# Substitutions in a minibinder against a bacteriocin immunity protein

The target is a bacterial bacteriocin immunity protein.

Target sequence: MDFTKEEKLLNAISKVYNEATIDDYPDLKEKLFLYSKEISEGKSVGEVSMKLSSFLGRYILKHKFGLPKSLIELQEIVSKESQVYRLSLI

Starting binder sequence: SRPPTKAERILAFFFKILLHIATSKIAKELGISRKEARKHVAKIEKKVEKKIAKHLKQPKGNKYSPAQLDQVERMVDEEVEKVLA

Folding the sequences together gives this model.
């Protein structure tokens, strides 16, 4: 079964929430829930990915070590979707 | 049975996120492992699935509204509170 862009993004967020260490990052938890809800409400994956990619980029830079692999995987997904979205805005 | 709609699949992922949050909260508040917390959450999942089937109206169009997502969130929170009481 082929997942939609919405499902892929929500699945990636879900994996981050499944990390035992997620509770060490309350501001990350808050942002990820906000964006998961926006996606679930049907907001544009491109727009949400652009916002989330910007946040995660700054967050990863600030917290250089100890971040789970699932967060890096999420950043890869949102970076790709953000790039596609930015190109569509021309 | 019919295949799930896009809205139902998206709700299932949103619900999964809520259950992961519940697992962490229960583990923390009761001082138990995440594995033990998941046993409580499995019961919550079943109870909330029944409430969704009974009380959550079909979405207008192909997506659930913010109010409907809030309703599911409250259903999960209520069951978590019963476990923590």
């Amino acid at each position: 079964m082929d997942f939609t862009k919405e499902e892929k993004l929500l699945n990636a967020i879900s994996k981050v929430y499944n990390e035992a260490t997620i509770d060490d990052y309350p501001d990350l938890k808050e942002k990820l829930f906000l964006y998961s809800k926006e996606i679930s409400e049907g907001k544009s994956v491109g727009e949400v990915s652009m916002k989330l990619s910007s946040f995660l980029g700054r967050y990863i830079l600030k917290h250089k070590f100890g971040l789970p692999k699932s967060l890096i995987e999420l950043q890869e997904i949102v970076s790709k979707e953000s790039q596609v979205y930015r190109l569509s805005l021309i | 049975s019919r295949p799930p709609t896009k809205a139902e699949r998206i709700l299932a992922f949103f619900f999964k996120i809520l259950l992961h949050i519940a697992t962490s909260k229960i583990a923390k508040e009761l001082g138990i492992s995440r594995k033990e917390a998941r046993k409580h959450v499995a019961k919550i999942e079943k109870k909330v699935e029944k409430k969704i089937a009974k009380h959550l109206k079909q979405p207008k169009g192909n997506k659930y509204s913010p109010a409907q997502l809030d309703q599911v969130e409250r259903m999960v929170d209520e069951e978590v509170e019963k476990v923590l009481a």

All structures and binding effects here are computed predictions, so experiments might show something different.

## 1. S24D

In the S24D variant, predicted recognition of the target is poorer than in the starting design, which remains the incumbent. Ser24, in binder helix 1, only grazes target Ile22 and Asp23. Aspartate forms a salt bridge with target Lys29 but also lies against Asp23, where repulsion between like charges probably outweighs that gain.

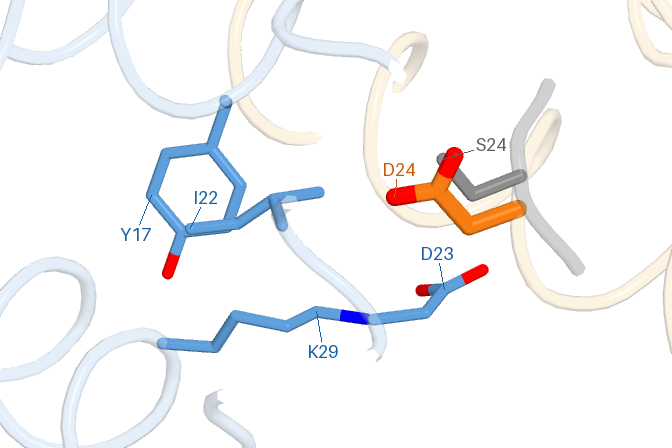
S24D is shown with the old side chain in gray, the new one in orange and target Tyr17, Ile22, Asp23 and Lys29 in blue. Here and below, any dashes link polar atoms that lie close in one sampled model; only those that persist from model to model count as bonds in the text.

## 2. I17W

If I17W is made, the binder is predicted to bind far worse than the incumbent. Ile17, in binder helix 1, rests against target Ile13, Ser14 and Tyr17. The tryptophan variant cannot be placed reliably, which suggests that the large ring does not fit this site.

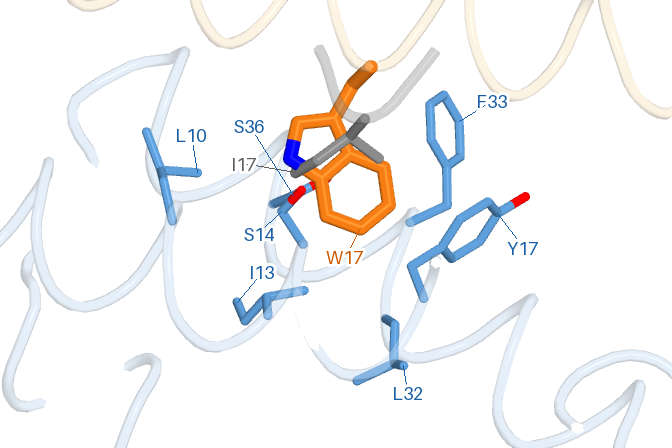
I17W is shown with target residues including Leu10, Ile13, Ser14, Tyr17 and Phe33.

## 3. I21E

With the incumbent as the baseline, I21E keeps predicted affinity about level. Ile21, in binder helix 1, contacts target Tyr17 and Phe33. Glutamate gives up Phe33 but hydrogen-bonds to Tyr17 and pairs with target Lys29, so polar gains may offset the lost hydrophobic contact. Isoleucine is retained.

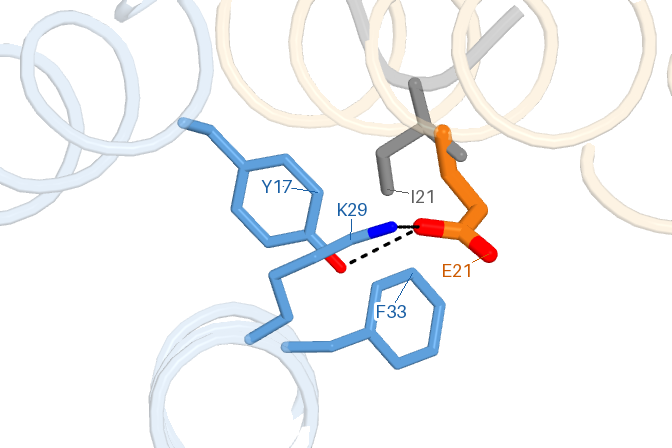
I21E is shown with target Tyr17, Lys29 and Phe33.

## 4. L69K

Modeling suggests that, upon L69K, the binder loses much of the incumbent's affinity. Leu69, in binder helix 3, lies against target Ser40 and Glu41. Lysine keeps these contacts and hydrogen-bonds to the Ser40 backbone, while binder Glu73 loses contact with target Phe33. Partly burying a charge may cost more than the new bond returns.

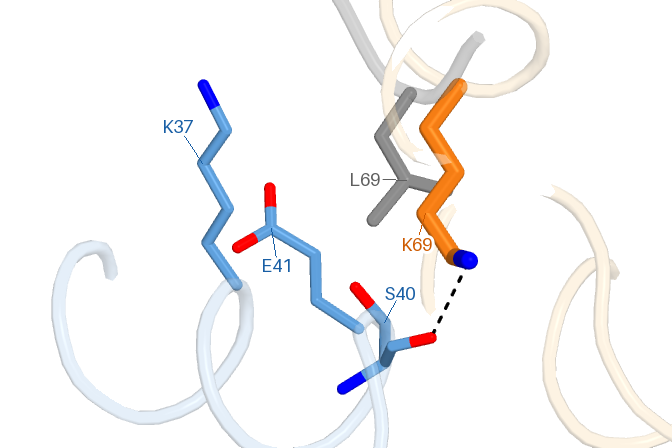
L69K is shown with target Lys37, Ser40 and Glu41.

## 5. I10N

I10N is expected to weaken binding sharply relative to the incumbent. Ile10, in binder helix 1, sits against target Glu6, Leu10 and Ser40. With asparagine, no dependable bound arrangement emerges, plausibly because a polar amide cannot replace the nonpolar packing.

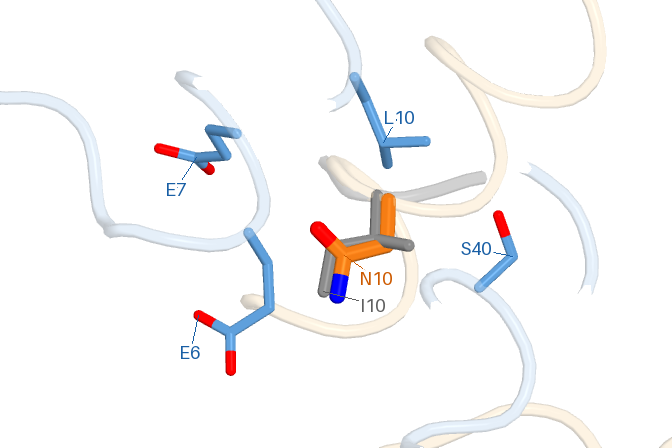
I10N is shown with target Glu6, Glu7, Leu10 and Ser40.

## 6. F14Y

As a result of F14Y, predicted affinity holds near that of the incumbent. At this position in binder helix 1, either ring contacts target Phe33, Lys37 and Ser40. The added hydroxyl appears to be tolerated without contributing, and phenylalanine stays.

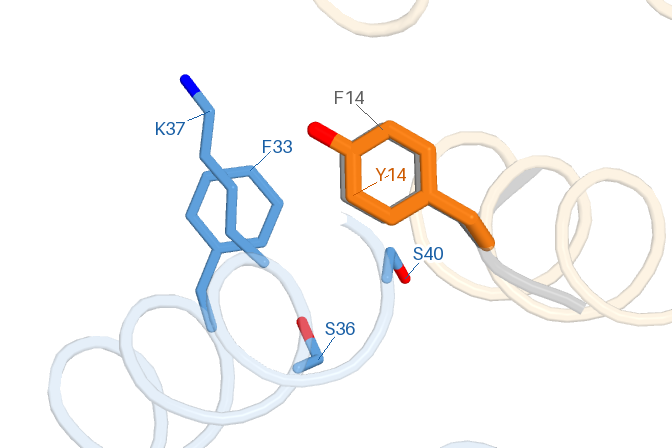
F14Y is shown with target Phe33, Ser36, Lys37 and Ser40.

## 7. P66A

In the P66A variant, predicted recognition of the target improves over the incumbent, and the substitution is carried forward. Pro66, in binder helix 3, rests on target Glu41, which alanine hardly reaches. The contacts do not explain the gain, although alanine may suit the local helix better.

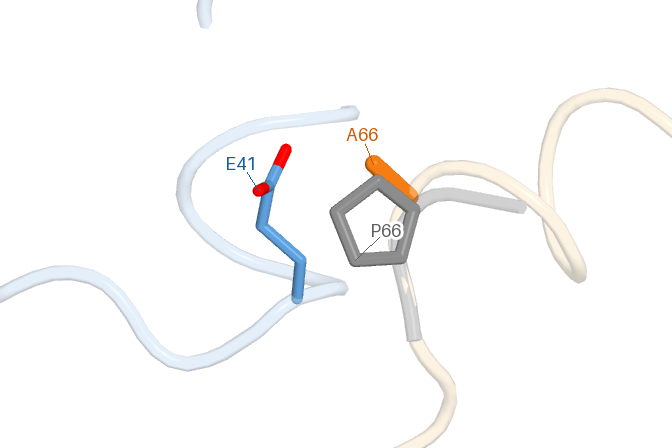
P66A is shown with target Glu41.

## 8. F13A

If F13A is made, the binder is predicted to bind better than the incumbent, and this design replaces it. Phe13, in binder helix 1, contacts target Phe3, Glu7, Leu10 and Asn11, whereas alanine reaches only Leu10. However, binder Arg9 gains a hydrogen bond to the backbone of target Asp2, and binder Phe14 now meets target Ser36. Removing the ring may let the helix settle more favorably.

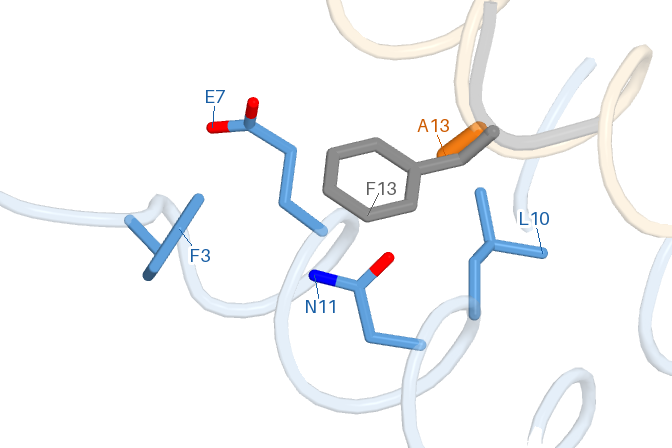
F13A is shown with target Phe3, Glu7, Leu10 and Asn11.

## 9. K63L

Relative to the incumbent, K63L keeps computed affinity near baseline and is not adopted. Lys63, in a binder loop, contacts target Gly42. Leucine only skims the target from Ile39 to Gly42, apparently too lightly to benefit from its hydrophobicity.

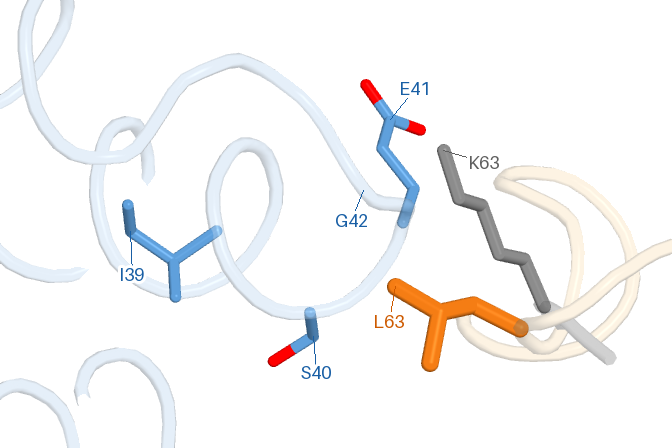
K63L is shown with target Ile39, Ser40, Glu41 and Gly42.

## 10. I17V

Modeling suggests that, upon I17V, affinity falls far below that of the incumbent. Valine in binder helix 1 still contacts target Ser14 and Tyr17 but, being a carbon shorter, no longer reaches Ile13. Together with I17W, this implies a site with a narrow tolerance for size.

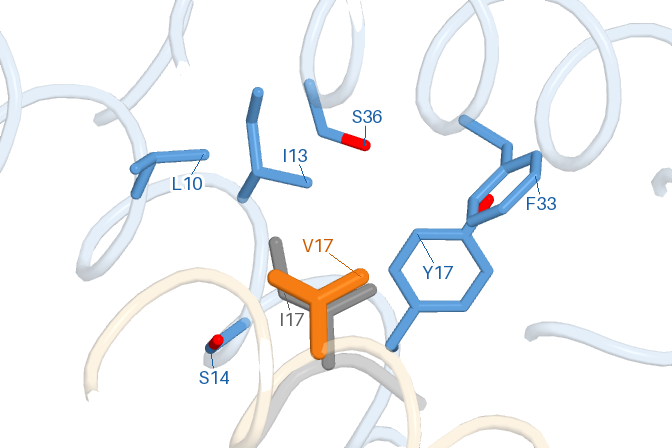
I17V is shown with target residues including Leu10, Ile13, Ser14 and Tyr17.

## 11. I10H

I10H is expected to make binding much weaker than in the incumbent, where Ile10 of binder helix 1 contacts target Glu6 and Ser40. Histidine leaves Ser40, lies against target Glu6 and Glu7, and hydrogen-bonds to target Thr4. The salt bridge from binder Lys6 to target Glu6 is also lost. As with asparagine, a polar side chain seems a poor replacement for aliphatic packing.

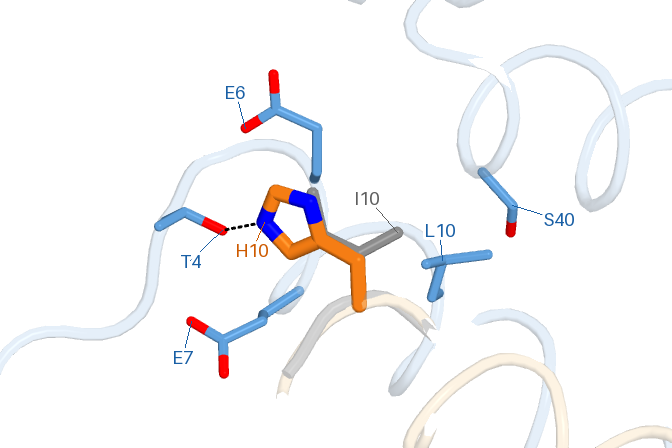
I10H is shown with target Thr4, Glu6, Glu7, Leu10 and Ser40.

## 12. H20G

As a result of H20G, predicted affinity decreases steeply from that of the incumbent. His20, in binder helix 1, covers target Ser14, Tyr17 and Asn18 and hydrogen-bonds to Ser14. Glycine makes no lasting contact. The lost packing, perhaps with a more flexible helix, probably outweighs new polar contacts from binder Ser24 and Arg34.

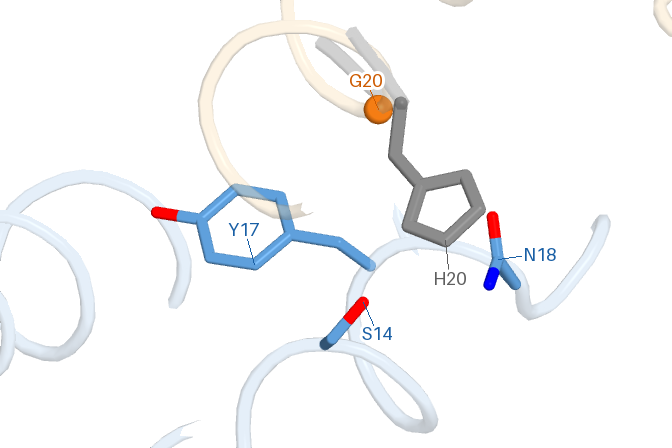
H20G is shown with target Ser14, Tyr17 and Asn18.

## 13. H20L

In the H20L variant, predicted recognition is about equal to that of the incumbent, which is retained. Leucine lacks histidine's hydrogen bond but still covers target Ser14, Tyr17 and Asn18. Filling this space on binder helix 1 therefore seems more important than the bond.

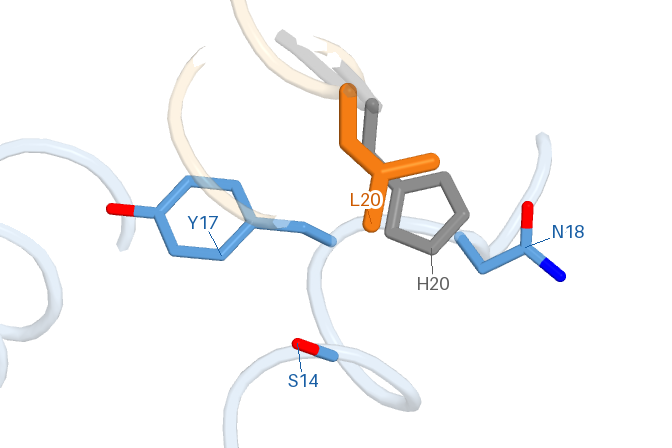
H20L is shown with target Ser14, Tyr17 and Asn18.

## 14. R34F

If R34F is made, the binder is expected to bind worse than the incumbent. At this position in binder helix 2, both arginine and phenylalanine contact target Ala20, so direct contacts do not explain the decline. Binder Phe14 loses its contact with target Ser36, and removing a positive charge near an acidic stretch of the target may also matter.

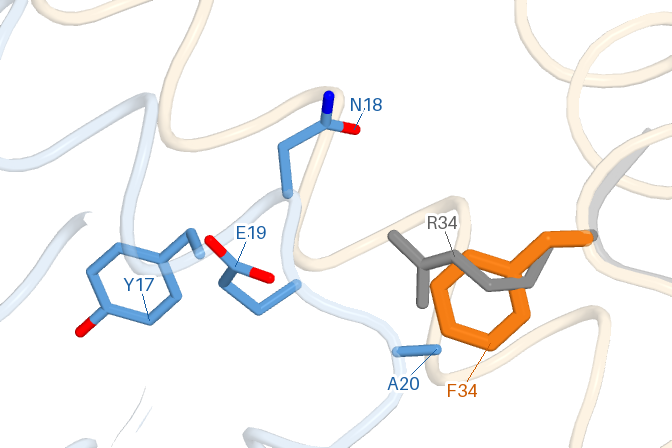
R34F is shown with target Tyr17, Asn18, Glu19 and Ala20.

## 15. R9L

With the incumbent as the baseline, R9L lowers predicted affinity. Arg9, in binder helix 1, forms a salt bridge with target Glu7 and a hydrogen bond to the backbone of target Asp2. Leucine still touches Glu7 but can make neither polar interaction, which probably accounts for the loss.

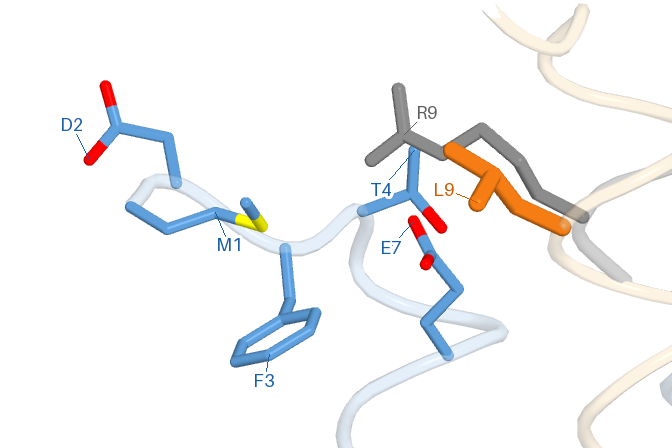
R9L is shown with target Met1, Asp2, Phe3, Thr4 and Glu7.

## 16. F15L

Modeling suggests that, upon F15L, the binder roughly retains the incumbent's affinity. Neither side chain at this position in binder helix 1 makes persistent contact with the target, consistent with the neutral result. The substitution is not carried forward.

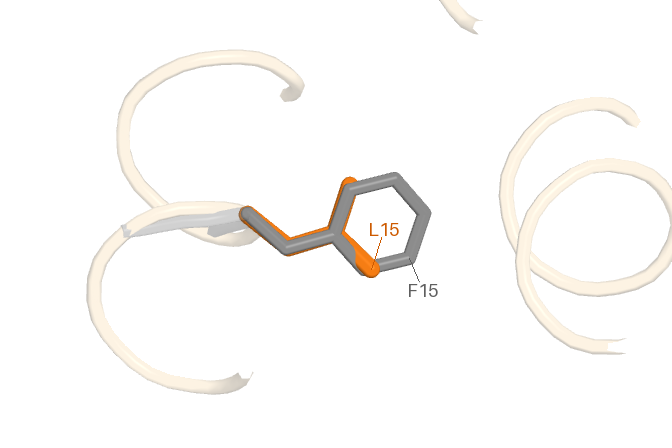
F15L is shown with no target residue close enough to be drawn.

## 17. K63Y

K63Y is expected to improve binding over the incumbent, and it is adopted. Binder Lys63 contacts only target Gly42, whereas tyrosine extends from the loop to target Glu6, Glu41 and Gly42 and hydrogen-bonds to Glu6. A long ring with a polar tip may supply the reach and bonding that leucine lacks.

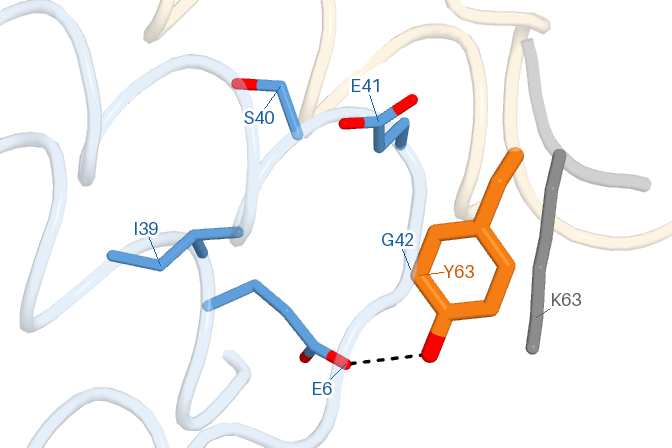
K63Y is shown with target Glu6, Ile39, Ser40, Glu41 and Gly42.

## The best design and what the predictions favor

The best design combines P66A, F13A and K63Y. It is predicted to bind far better than the starting design, and its interface is modeled with confidence.

Final binder sequence: SRPPTKAERILAAFFKILLHIATSKIAKELGISRKEARKHVAKIEKKVEKKIAKHLKQPKGNYYSAAQLDQVERMVDEEVEKVLA

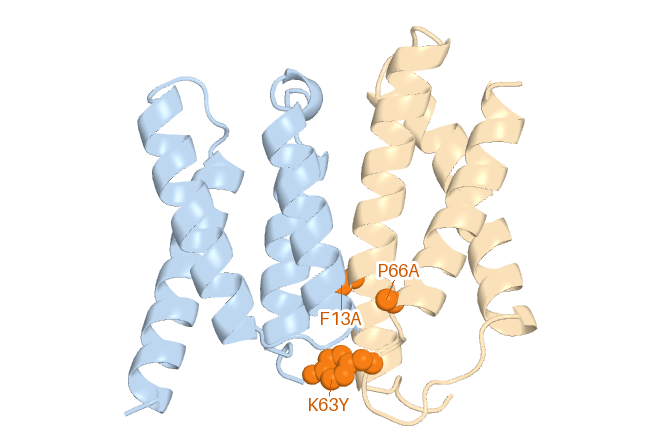
The final complex is shown with the target in pale blue, the binder in pale orange and the side chains introduced by F13A, K63Y and P66A as orange spheres.

The predictions favor a largely nonpolar interface carried by binder helix 1 and supported by Leu69 in helix 3. On the binder, they favor isoleucine at positions 10 and 17 and a space-filling residue such as histidine or leucine at 20. Either phenylalanine or tyrosine serves at 14, and either isoleucine or glutamate at 21. Around this core, alanine is preferred at 13 and 66, arginine at 9 and 34, and tyrosine at 63, where it reaches target Glu6.

The largest predicted penalties come from polar residues at binder position 10, a larger or smaller side chain at 17, glycine at 20 and lysine at 69. An acidic residue at binder position 24, beside target Asp23, is also best avoided. A new hydrogen bond or salt bridge does not by itself raise predicted affinity, and this target appears to reward it only where size, packing and neighboring charges also fit.